# Tuning an antibody Fv against FlbD

The target is the bacterial flagellar protein FlbD.

Target sequence: MINVTRLNGEPFVLNALYIEKVQALPDTTISLANGKTYFVQESVETVIQLSTDYYRNVGLIDLHAKVVDENDETN

Starting Fv, numbered sequentially along each chain: VH: EVQLVESGAEVKKPGSSVKVSCKASGYTYADLVIHWVRQAPGQGLEWMGGIIVDIGATYYAQKFQGRVTITADESTSTAYMELSSLRSEDTAVYYCAREGPETHRYLDVWGQGTTVTVSS VL: QSALTQPASVSGSLGQSVTISCTGTSSDSKEYNYFSWYQQHPGKAPNLMIYEDKRASGVSNRFSGSKSGNTASLTISGLQAEDEADYYCSSRLGNLRYVFGGGTKLTVL

Co-folded model of the target and the binder:
Amino acid sequence: MINVTRLNGEPFVLNALYIEKVQALPDTTISLANGKTYFVQESVETVIQLSTDYYRNVGLIDLHAKVVDENDETN
Amino acid sequence: EVQLVESGAEVKKPGSSVKVSCKASGYTYADLVIHWVRQAPGQGLEWMGGIIVDIGATYYAQKFQGRVTITADESTSTAYMELSSLRSEDTAVYYCAREGPETHRYLDVWGQGTTVTVSS
Amino acid sequence: QSALTQPASVSGSLGQSVTISCTGTSSDSKEYNYFSWYQQHPGKAPNLMIYEDKRASGVSNRFSGSKSGNTASLTISGLQAEDEADYYCSSRLGNLRYVFGGGTKLTVL
């Protein structure tokens, strides 16, 4: 989930996994896989950064949180 | 097959207000963005303002700021434009138009226009 | 008064090509990137013809659009009688805003 802001300043939480594309047209426009679109105040660059951080945190990219080589006792 | 249907012609006196409706049909949407564009006789197209229907966010041309109010009813897919303190120069055809759904950079469907005549 | 400048009129003979220009003013030139073109016959609502360099659905391939810097161009090749109309350029700006050119009357001779 990422925190974004509608053009009227209303905050909302968006599931970044559903994002199909993000474009500056010139308002930042987020298109979801279900055909829904949103205009947001954040820049395209900011939406990319928020989405990338989310993907990393849930383990979709750059999976550096993998525990050690099958040793399950760090205790 | 998306259509925008506007309300009927109006004859108004100077100083009064007019409210024009624009109902979208054939499309069921939360991402409906409606704009109002007017055209005085023999003149060009003039953008007045627009609304994001689901959140009611509005933006107005500076020329009309303080006289125009754009509202919407998401449940009926209807937008409204109210212009107050009417003058004879407000005599025009008032069009509603929606932004195209893919990129929102163009007005792909237009109403047939509502003629508003302001005369004493 | 318009932030987009179009010629007031253009003309061409049947079968010729014409180009209509649309130039943004320098006072805010960084925002004139998203142009569209509308055709309007007398007594009718405008019709979207071109957005950027793409034709709207159902529009003849005789119509094409291009952009160079702050200037958009609409080109109509193989002119036909039904092409006689008013043509408006428009640009989409931030915060839902649109601006329209003053319009160009095309006469087909």
């Amino acid at each position: 989930m990422i925190n974004v802001t509608r053009l009227n300043g209303e905050p909302f939480v968006l599931n970044a996994l559903y994002i199909e594309k993000v474009q500056a047209l010139p308002d930042t426009t987020i298109s979801l896989a279900n055909g829904k679109t949103y205009f947001v105040q954040e820049s395209v660059e900011t939406v990319i950064q928020l989405s990338t951080d989310y993907y990393r945190n849930v383990g979709l990219i750059d999976l550096h949180a993998k525990v050690v080589d099958e040793n399950d006792e760090t205790n | 097959e998306v259509q925008l249907v506007e309300s009927g012609a109006e004859v108004k006196k100077p100083g009064s207000s007019v409210k024009v409706s624009c109902k979208a049909s054939g499309y069921t949407y939360a991402d409906l963005v409606i704009h109002w564009v007017r055209q005085a006789p023999g003149q060009g197209l003039e953008w007045m303002g627009g609304i994001i229907v689901d959140i009611g966010a509005t933006y107005y041309a500076q020329k009309f700021q303080g006289r125009v109010t754009i509202t919407a009813d998401e449940s009926t897919s209807t937008a409204y434009m109210e212009l107050s303190s009417l003058r004879s120069e407000d005599t025009a055809v008032y069009y509603c138009a929606r932004e195209g759904p893919e990129t929102h950079r163009y007005l792909d469907v237009w109403g047939q226009g509502t003629t508003v005549t302001v005369s004493s | 008064q318009s932030a987009l400048t179009q010629p007031a009129s253009v003309s061409g003979s049947l079968g010729q090509s014409v180009t209509i220009s649309c130039t943004g003013t320098s006072s805010d030139s960084k925002e004139y990137n998203y142009f569209s073109w509308y055709q309007q016959h007398p007594g009718k609502a405008p019709n979207l013809m071109i957005y950027e360099d793409k034709r709207a659905s159902g529009v003849s391939n005789r119509f094409s659009g291009s952009k160079s810097g702050n200037t958009a161009s609409l080109t109509i090749s193989g002119l036909q009688a039904e092409d006689e109309a008013d043509y408006y350029c428009s640009s989409r700006l931030g915060n839902l805003r649109y601006v329209f050119g003053g319009g160009t009357k095309l006469t087909v001779l």

All structures and binding effects described here were predicted by computer, and none was measured in an experiment.

## Trial 1: VH D31T and I55Q

VH Asp31 hydrogen-bonded to FlbD Thr37, while VH Ile55 rested against FlbD Arg6 and Asn8. Of the two designs, the variant was the better predicted binder, and it became the parent sequence.

Both new residues hydrogen-bonded to the backbone of FlbD Thr37. VH Gln55 also bonded to FlbD Arg6 and lay against the target's Tyr38. Gripping this strand may have outweighed losses elsewhere, including the salt bridge from VH Asp54 to FlbD Arg6, though neither mutation was tested alone.

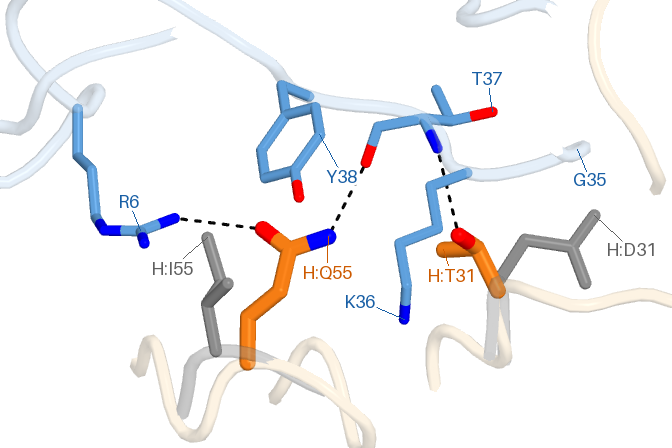
VH D31T and I55Q near FlbD Arg6, Thr37 and Tyr38, with the old binder overlaid on the new pose (old side chains gray, new ones orange, target residues blue). These views use one predicted model apiece and draw its polar contacts as dashes; the text follows the consensus of the predictions, so the two can differ.

## Trial 2: VL Y34L and G94F

VL Tyr34 hydrogen-bonded to the backbone of FlbD Ala24 and touched its Leu25 and Pro26, while VL Gly94 grazed FlbD Pro26 and Asp27. The prediction suggested that the variant might well bind as tightly as the parent sequence, which was kept.

VL Leu34 retained only the contact with FlbD Leu25, but VL Phe94 covered FlbD Pro26 and VH Arg105 gained hydrogen bonds to the target. Gains and losses may have cancelled.

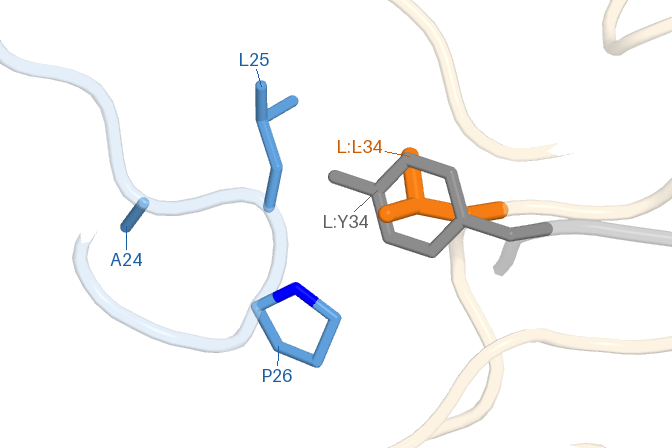
VL Y34L beside FlbD Ala24, Leu25 and Pro26.

## Trial 3: VH A57E and Y59F

In CDR-H2, VH Ala57 scarcely reached FlbD Arg6, and VH Tyr59 leaned on FlbD Leu7 and Asn8. The model returned improved binding, so both mutations were carried forward.

VH Glu57 lay along FlbD Arg6 and Asn8 and hydrogen-bonded to the target backbone at Leu7 and Asn8. VH Phe59 still touched FlbD Leu7. The longer glutamate plausibly filled space that alanine had left empty beside this loop.

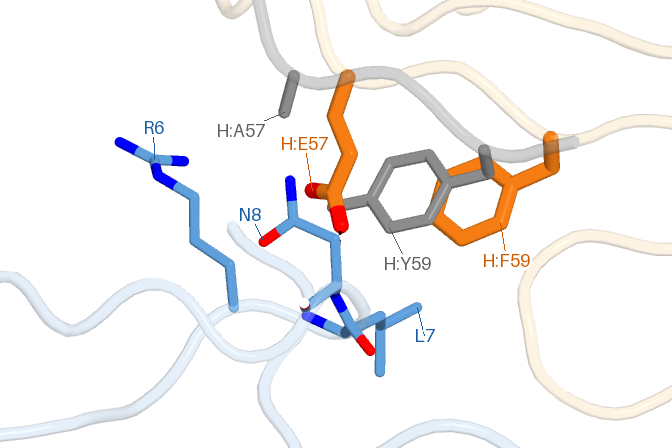
VH A57E and Y59F beside FlbD Arg6, Leu7 and Asn8.

## Trial 4: VH E57A and VL G94A

This trial removed VH Glu57 from the FlbD Arg6 to Asn8 stretch and added a methyl group to the peripheral VL Gly94. Predicted binding was weaker, and the parent sequence stayed.

VH Ala57 only brushed FlbD Asn8, while VL Ala94 remained as marginal as glycine. The loss of packing and hydrogen bonds at VH 57 was the likelier cause.

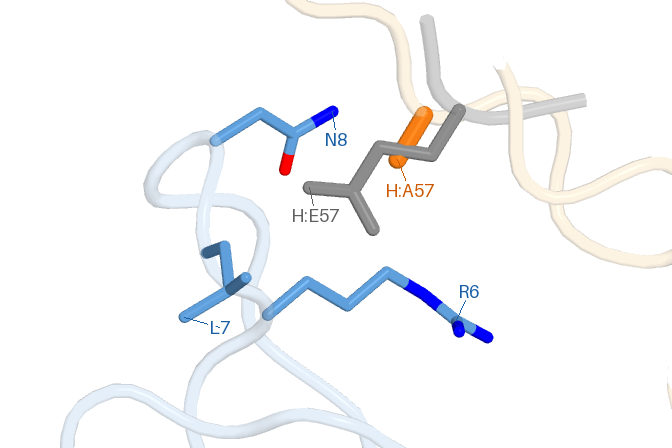
VH E57A beside FlbD Arg6, Leu7 and Asn8.

## Trial 5: VH A30T and VL G94R

VH Ala30 made a glancing contact with FlbD Gly35, as VL Gly94 did with FlbD Pro26 and Asp27. Neither design was predicted to bind better, so the parent sequence stood.

VH Thr30 added no contact, and VL Arg94 settled against FlbD Pro26. Both positions probably lay too near the rim to matter much.

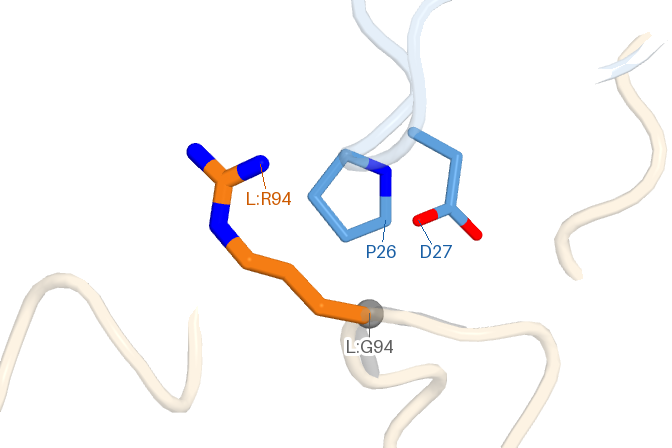
VL G94R near FlbD Pro26 and Asp27.

## Trial 6: VH R105T and VL N33G

VH Arg105 in CDR-H3 rested on FlbD Leu25, whereas VL Asn33 had no consistent partner. Modelling indicated that the variant might well bind more tightly, and it became the parent sequence.

VH Thr105 still met FlbD Leu25, and VL Gly33 skimmed FlbD Pro26, which VL Tyr34 released. The backbone of VH Glu102 gained a hydrogen bond to FlbD Lys21. Smaller residues may have let CDR-H3 seat better, but their separate contributions remained unknown.

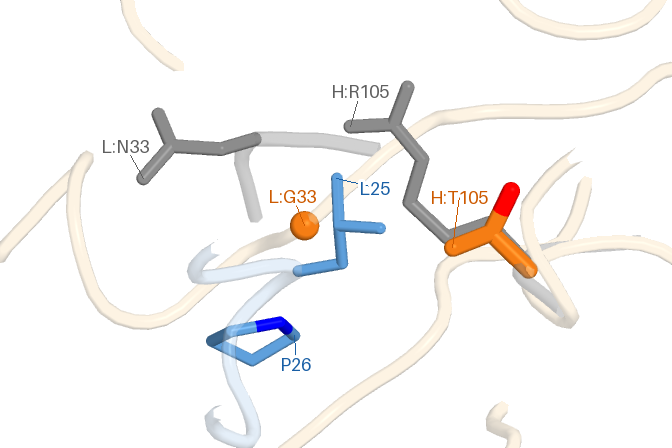
VH R105T and VL N33G near FlbD Leu25 and Pro26.

## Trial 7: VH T105M and VL N95R

VH Thr105 touched FlbD Leu25, and VL Asn95 hydrogen-bonded through its backbone to FlbD Asp27. The model reported impaired binding, and both mutations were dropped.

Those contacts survived, and VL Arg95 even added a hydrogen bond to the backbone of FlbD Leu7. The contacts did not explain the decline.

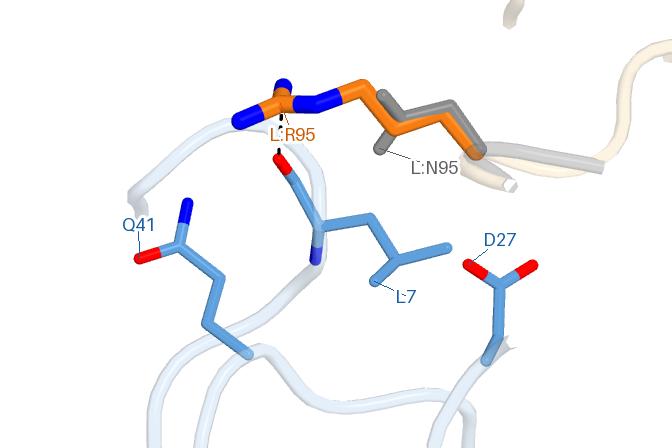
VL N95R with FlbD Leu7, Asp27 and Gln41.

## Trial 8: VH T31N and I52T

VH Thr31 hydrogen-bonded to the FlbD backbone at Gly35 and Thr37, and VH Ile52 sat against FlbD Phe39. Computed binding after these mutations was weaker, leaving the parent sequence in place.

VH Asn31 kept the bond to FlbD Thr37 but lost that to Gly35, and VH Thr52 still touched FlbD Phe39. In CDR-H3, VH Glu102 and His104 lost their hydrogen bonds to the target. A disturbed fit along the strand, or a more polar neighbour for the aromatic ring, could have been responsible.

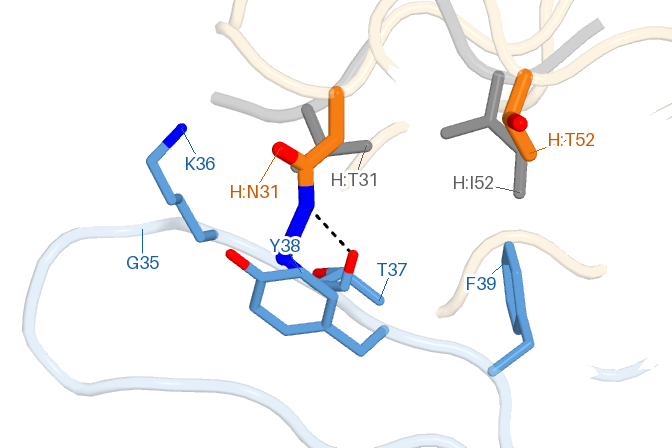
VH T31N and I52T along FlbD Gly35 to Phe39.

## Trial 9: VH Y29S and VL G94R

VH Tyr29 lay against FlbD Asn34, and VL Gly94 was at the fringe of FlbD Pro26 and Asp27. Neither design emerged as the better predicted binder, so nothing was carried forward.

VH Ser29 hardly reached the target, VH Glu102 lost its bond to FlbD Lys21, and VL Arg94 again met FlbD Pro26. The lost contacts were apparently minor or compensated.

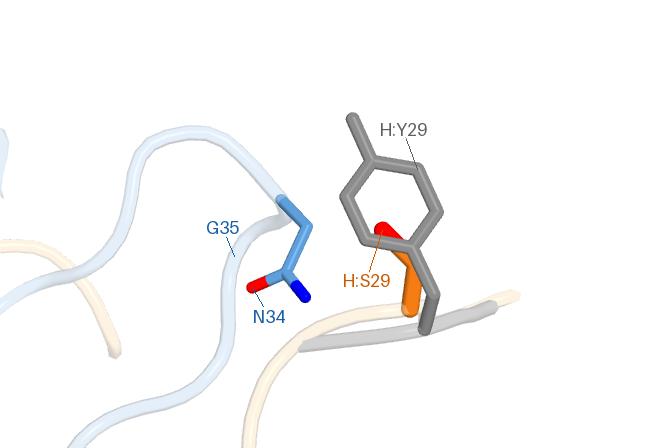
VH Y29S near FlbD Asn34 and Gly35.

## Trial 10: VH V33Q and VL L93T

VH Val33 pressed against FlbD Phe39, while VL Leu93 only grazed FlbD Pro26 and Asp27. By prediction, the variant might well bind far less tightly than the parent sequence, and it was discarded.

Both new residues kept the same neighbours, but hydrogen bonds from VH Thr31 to FlbD Gly35 and from VH Glu102 to FlbD Lys21 disappeared. A longer, polar glutamine against the phenyl ring may have displaced the VH loops, although a contribution from VL L93T could not be excluded.

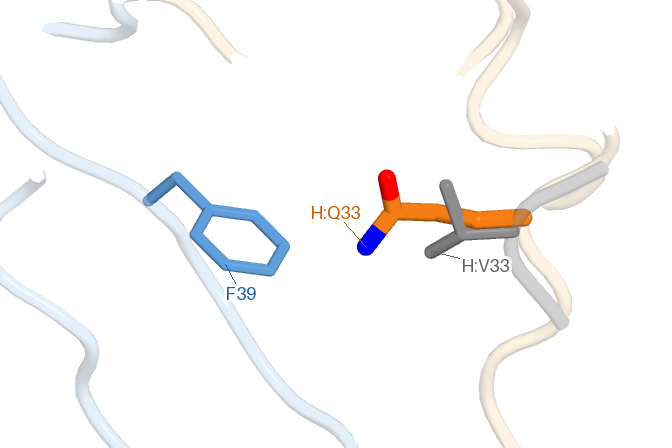
VH V33Q beside FlbD Phe39.

## Trial 11: VL E31L and G94A

VL Glu31 and Gly94 both sat at the edge of the FlbD loop containing Pro26. The model showed essentially unaltered binding, and the parent sequence was retained.

VL Leu31 had no stable contact and VL Ala94 only faint ones, suggesting little was at stake. This also pointed toward VH E57A as the cause of the decline in trial 4.

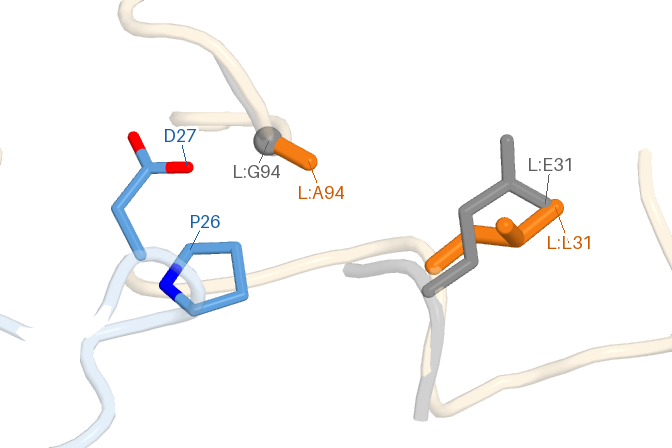
VL E31L and G94A with FlbD Pro26 and Asp27.

## Trial 12: VH Y29Q and T31Y

VH Tyr29 touched FlbD Asn34, and VH Thr31 held the adjoining strand at FlbD Gly35 and Thr37. Predicted binding was far weaker, so neither mutation was kept.

Neither new residue maintained contact with the target, and VH Glu102 lost its bond to FlbD Lys21. Since replacing VH Tyr29 had been tolerated in trial 9, the likelier problem was a bulky ring where threonine had fitted closely.

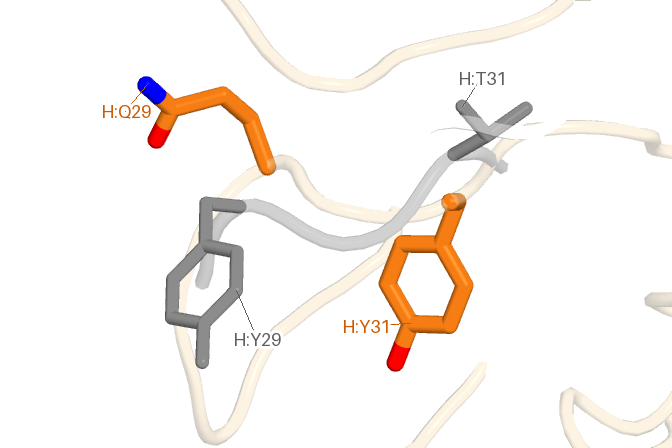
VH Y29Q and T31Y, with the old binder overlaid on the new pose.

## Trial 13: VH F59Y and VL G33Q

VH Phe59 rested on FlbD Leu7, and VL Gly33 just reached FlbD Pro26. The prediction favored neither design, and the parent sequence remained.

VH Tyr59 hydrogen-bonded to the backbone of FlbD Asn8, while VH Glu57 traded its contacts there for a salt bridge to FlbD Arg6. VL Gln33 found no lasting partner, but VL Tyr34 regained FlbD Ala24 and Pro26. The two arrangements seemed roughly equivalent.

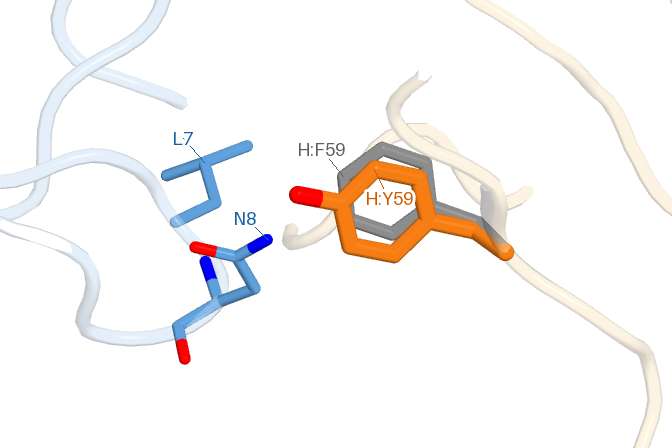
VH F59Y beside FlbD Leu7 and Asn8.

## Trial 14: VH E57I and VL N95F

VH Glu57 packed and hydrogen-bonded along FlbD Arg6 to Asn8, and the VL Asn95 backbone bonded to FlbD Asp27. As modelled, the variant might well bind as tightly as the parent sequence, which was kept.

VH Ile57 preserved the packing without the hydrogen bonds. VL Phe95 kept the backbone bond and replaced VL Leu96 against FlbD Leu7. Filling the space at VH 57 may therefore have mattered more than polarity.

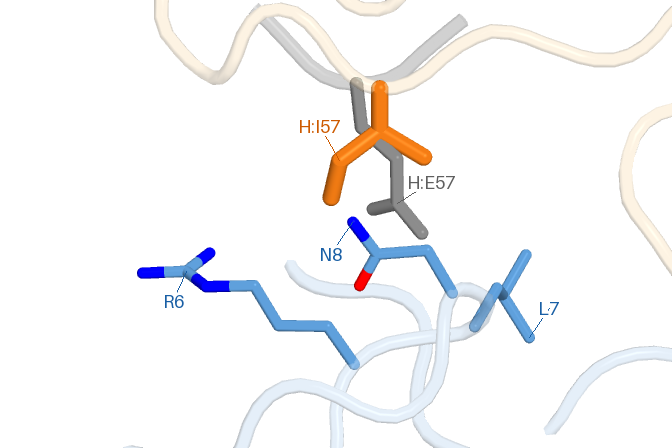
VH E57I beside FlbD Arg6, Leu7 and Asn8.

## Trial 15: VH A30H and E57Q

VH Ala30 skirted FlbD Gly35, and VH Glu57 engaged FlbD Arg6, Leu7 and Asn8. The model gave about the same binding, and neither mutation was adopted.

VH His30 stayed peripheral. Like isoleucine, VH Gln57 lay against FlbD Arg6 and Asn8 without bonding to the backbone, further suggesting that reach counted for more than charge.

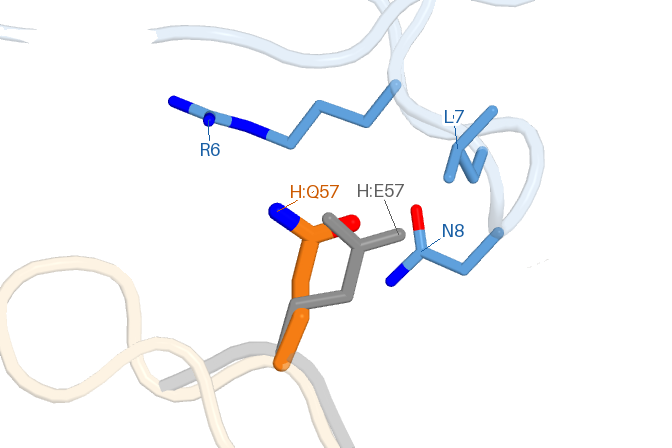
VH E57Q beside FlbD Arg6, Leu7 and Asn8.

## Trial 16: VH T105D and VL L93K

VH Thr105 contacted FlbD Leu25, and VL Leu93 lightly brushed FlbD Pro26 and Asp27. Expected binding was about the same, so the parent sequence stayed.

VH Asp105 and VL Lys93 reproduced those contacts despite their charges. Together with trials 6 and 7, this hinted that short side chains suited VH 105 better than long ones, though every comparison included a second mutation.

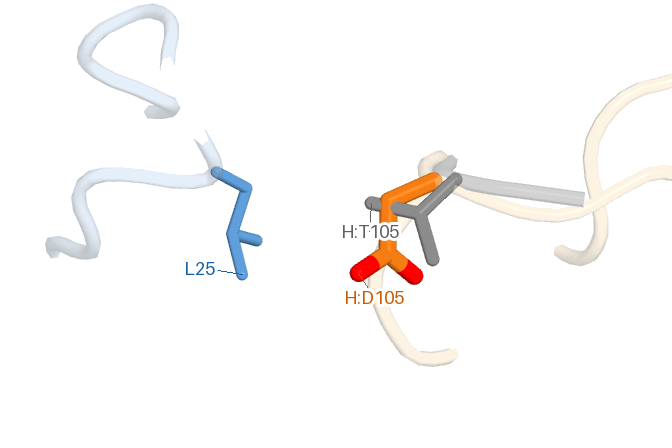
VH T105D beside FlbD Leu25.

## Trial 17: VL E31D and Y34H

VL Glu31 was only just in reach of FlbD Pro26, and VL Tyr34 leaned on FlbD Leu25. Neither design had a predicted advantage, and the parent sequence was unchanged.

VL Asp31 made no persistent contact, while VL His34 still met FlbD Leu25. As with leucine in trial 2, another sizeable side chain seemed able to stand in for tyrosine.

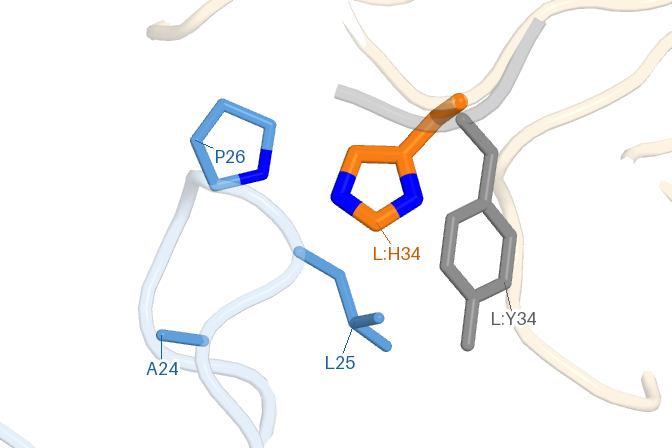
VL Y34H near FlbD Ala24, Leu25 and Pro26.

## Trial 18: VH A30I and T58A

VH Ala30 grazed FlbD Gly35, and VH Thr58 had no regular contact with the target. The calculation suggested the variant might well bind as tightly as the parent sequence, so it was not adopted.

VH Ile30 reached FlbD Asn34 and Lys36, but VH Thr31 lost its backbone bond to FlbD Gly35, possibly an even exchange. VH Ala58 remained unengaged.

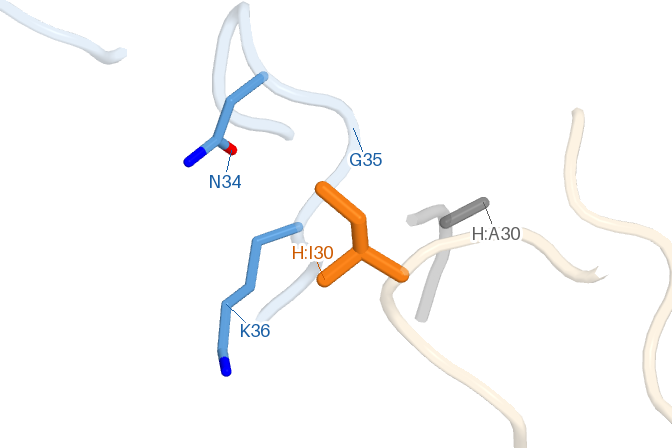
VH A30I beside FlbD Asn34, Gly35 and Lys36.

## The best design

The top-ranked design came from trial 6 and carried VH D31T, I55Q, A57E, Y59F and R105T with VL N33G. Its predicted binding was far better than that of the starting Fv, and its interface was modelled with confidence.

Final sequence: VH: EVQLVESGAEVKKPGSSVKVSCKASGYTYATLVIHWVRQAPGQGLEWMGGIIVDQGETFYAQKFQGRVTITADESTSTAYMELSSLRSEDTAVYYCAREGPETHTYLDVWGQGTTVTVSS VL: QSALTQPASVSGSLGQSVTISCTGTSSDSKEYGYFSWYQQHPGKAPNLMIYEDKRASGVSNRFSGSKSGNTASLTISGLQAEDEADYYCSSRLGNLRYVFGGGTKLTVL

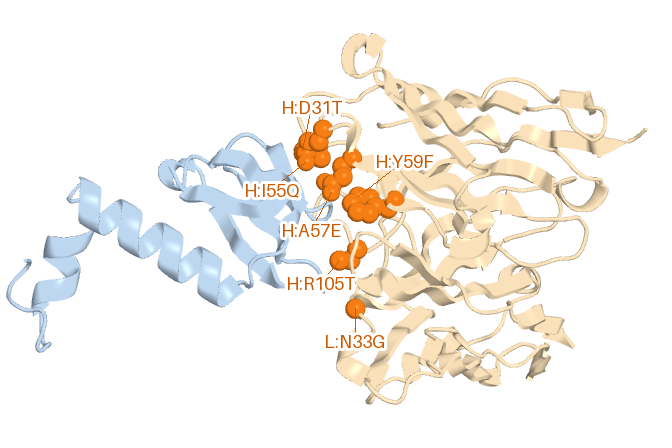
The final complex, with FlbD in pale blue, the Fv in pale orange and side chains that differ from the start as orange spheres.

## What FlbD wants from a binder

The predictions favored hydrogen bonds to the FlbD strand around Thr37, supplied by a compact VH Thr31, a longer VH Gln55 and VH His104. Nearby, FlbD Phe39 was surrounded by nonpolar VH Val33, VH Ile52 and VL Leu96. At FlbD Arg6 to Asn8, they favored a side chain at VH 57 large enough to make contact (glutamate, glutamine or isoleucine), with either phenylalanine or tyrosine at VH 59.

Beside FlbD Leu25, the best-ranked variants had a short residue at VH 105 and a sizeable one at VL 34. FlbD Asp27 was held by the backbone of VL 95 and 96 and by a salt bridge from VL Arg92, which was never varied. Substitutions at VH 30, VL 31 and VL 94 brought no evident gain.

Because mutations came in pairs, the warnings are inferences. The predictions argued most strongly against variants with a bulky ring at VH 31 or a long polar residue at VH 33. They also disfavored alanine at VH 57, VH T31N with I52T, and VH T105M with VL N95R.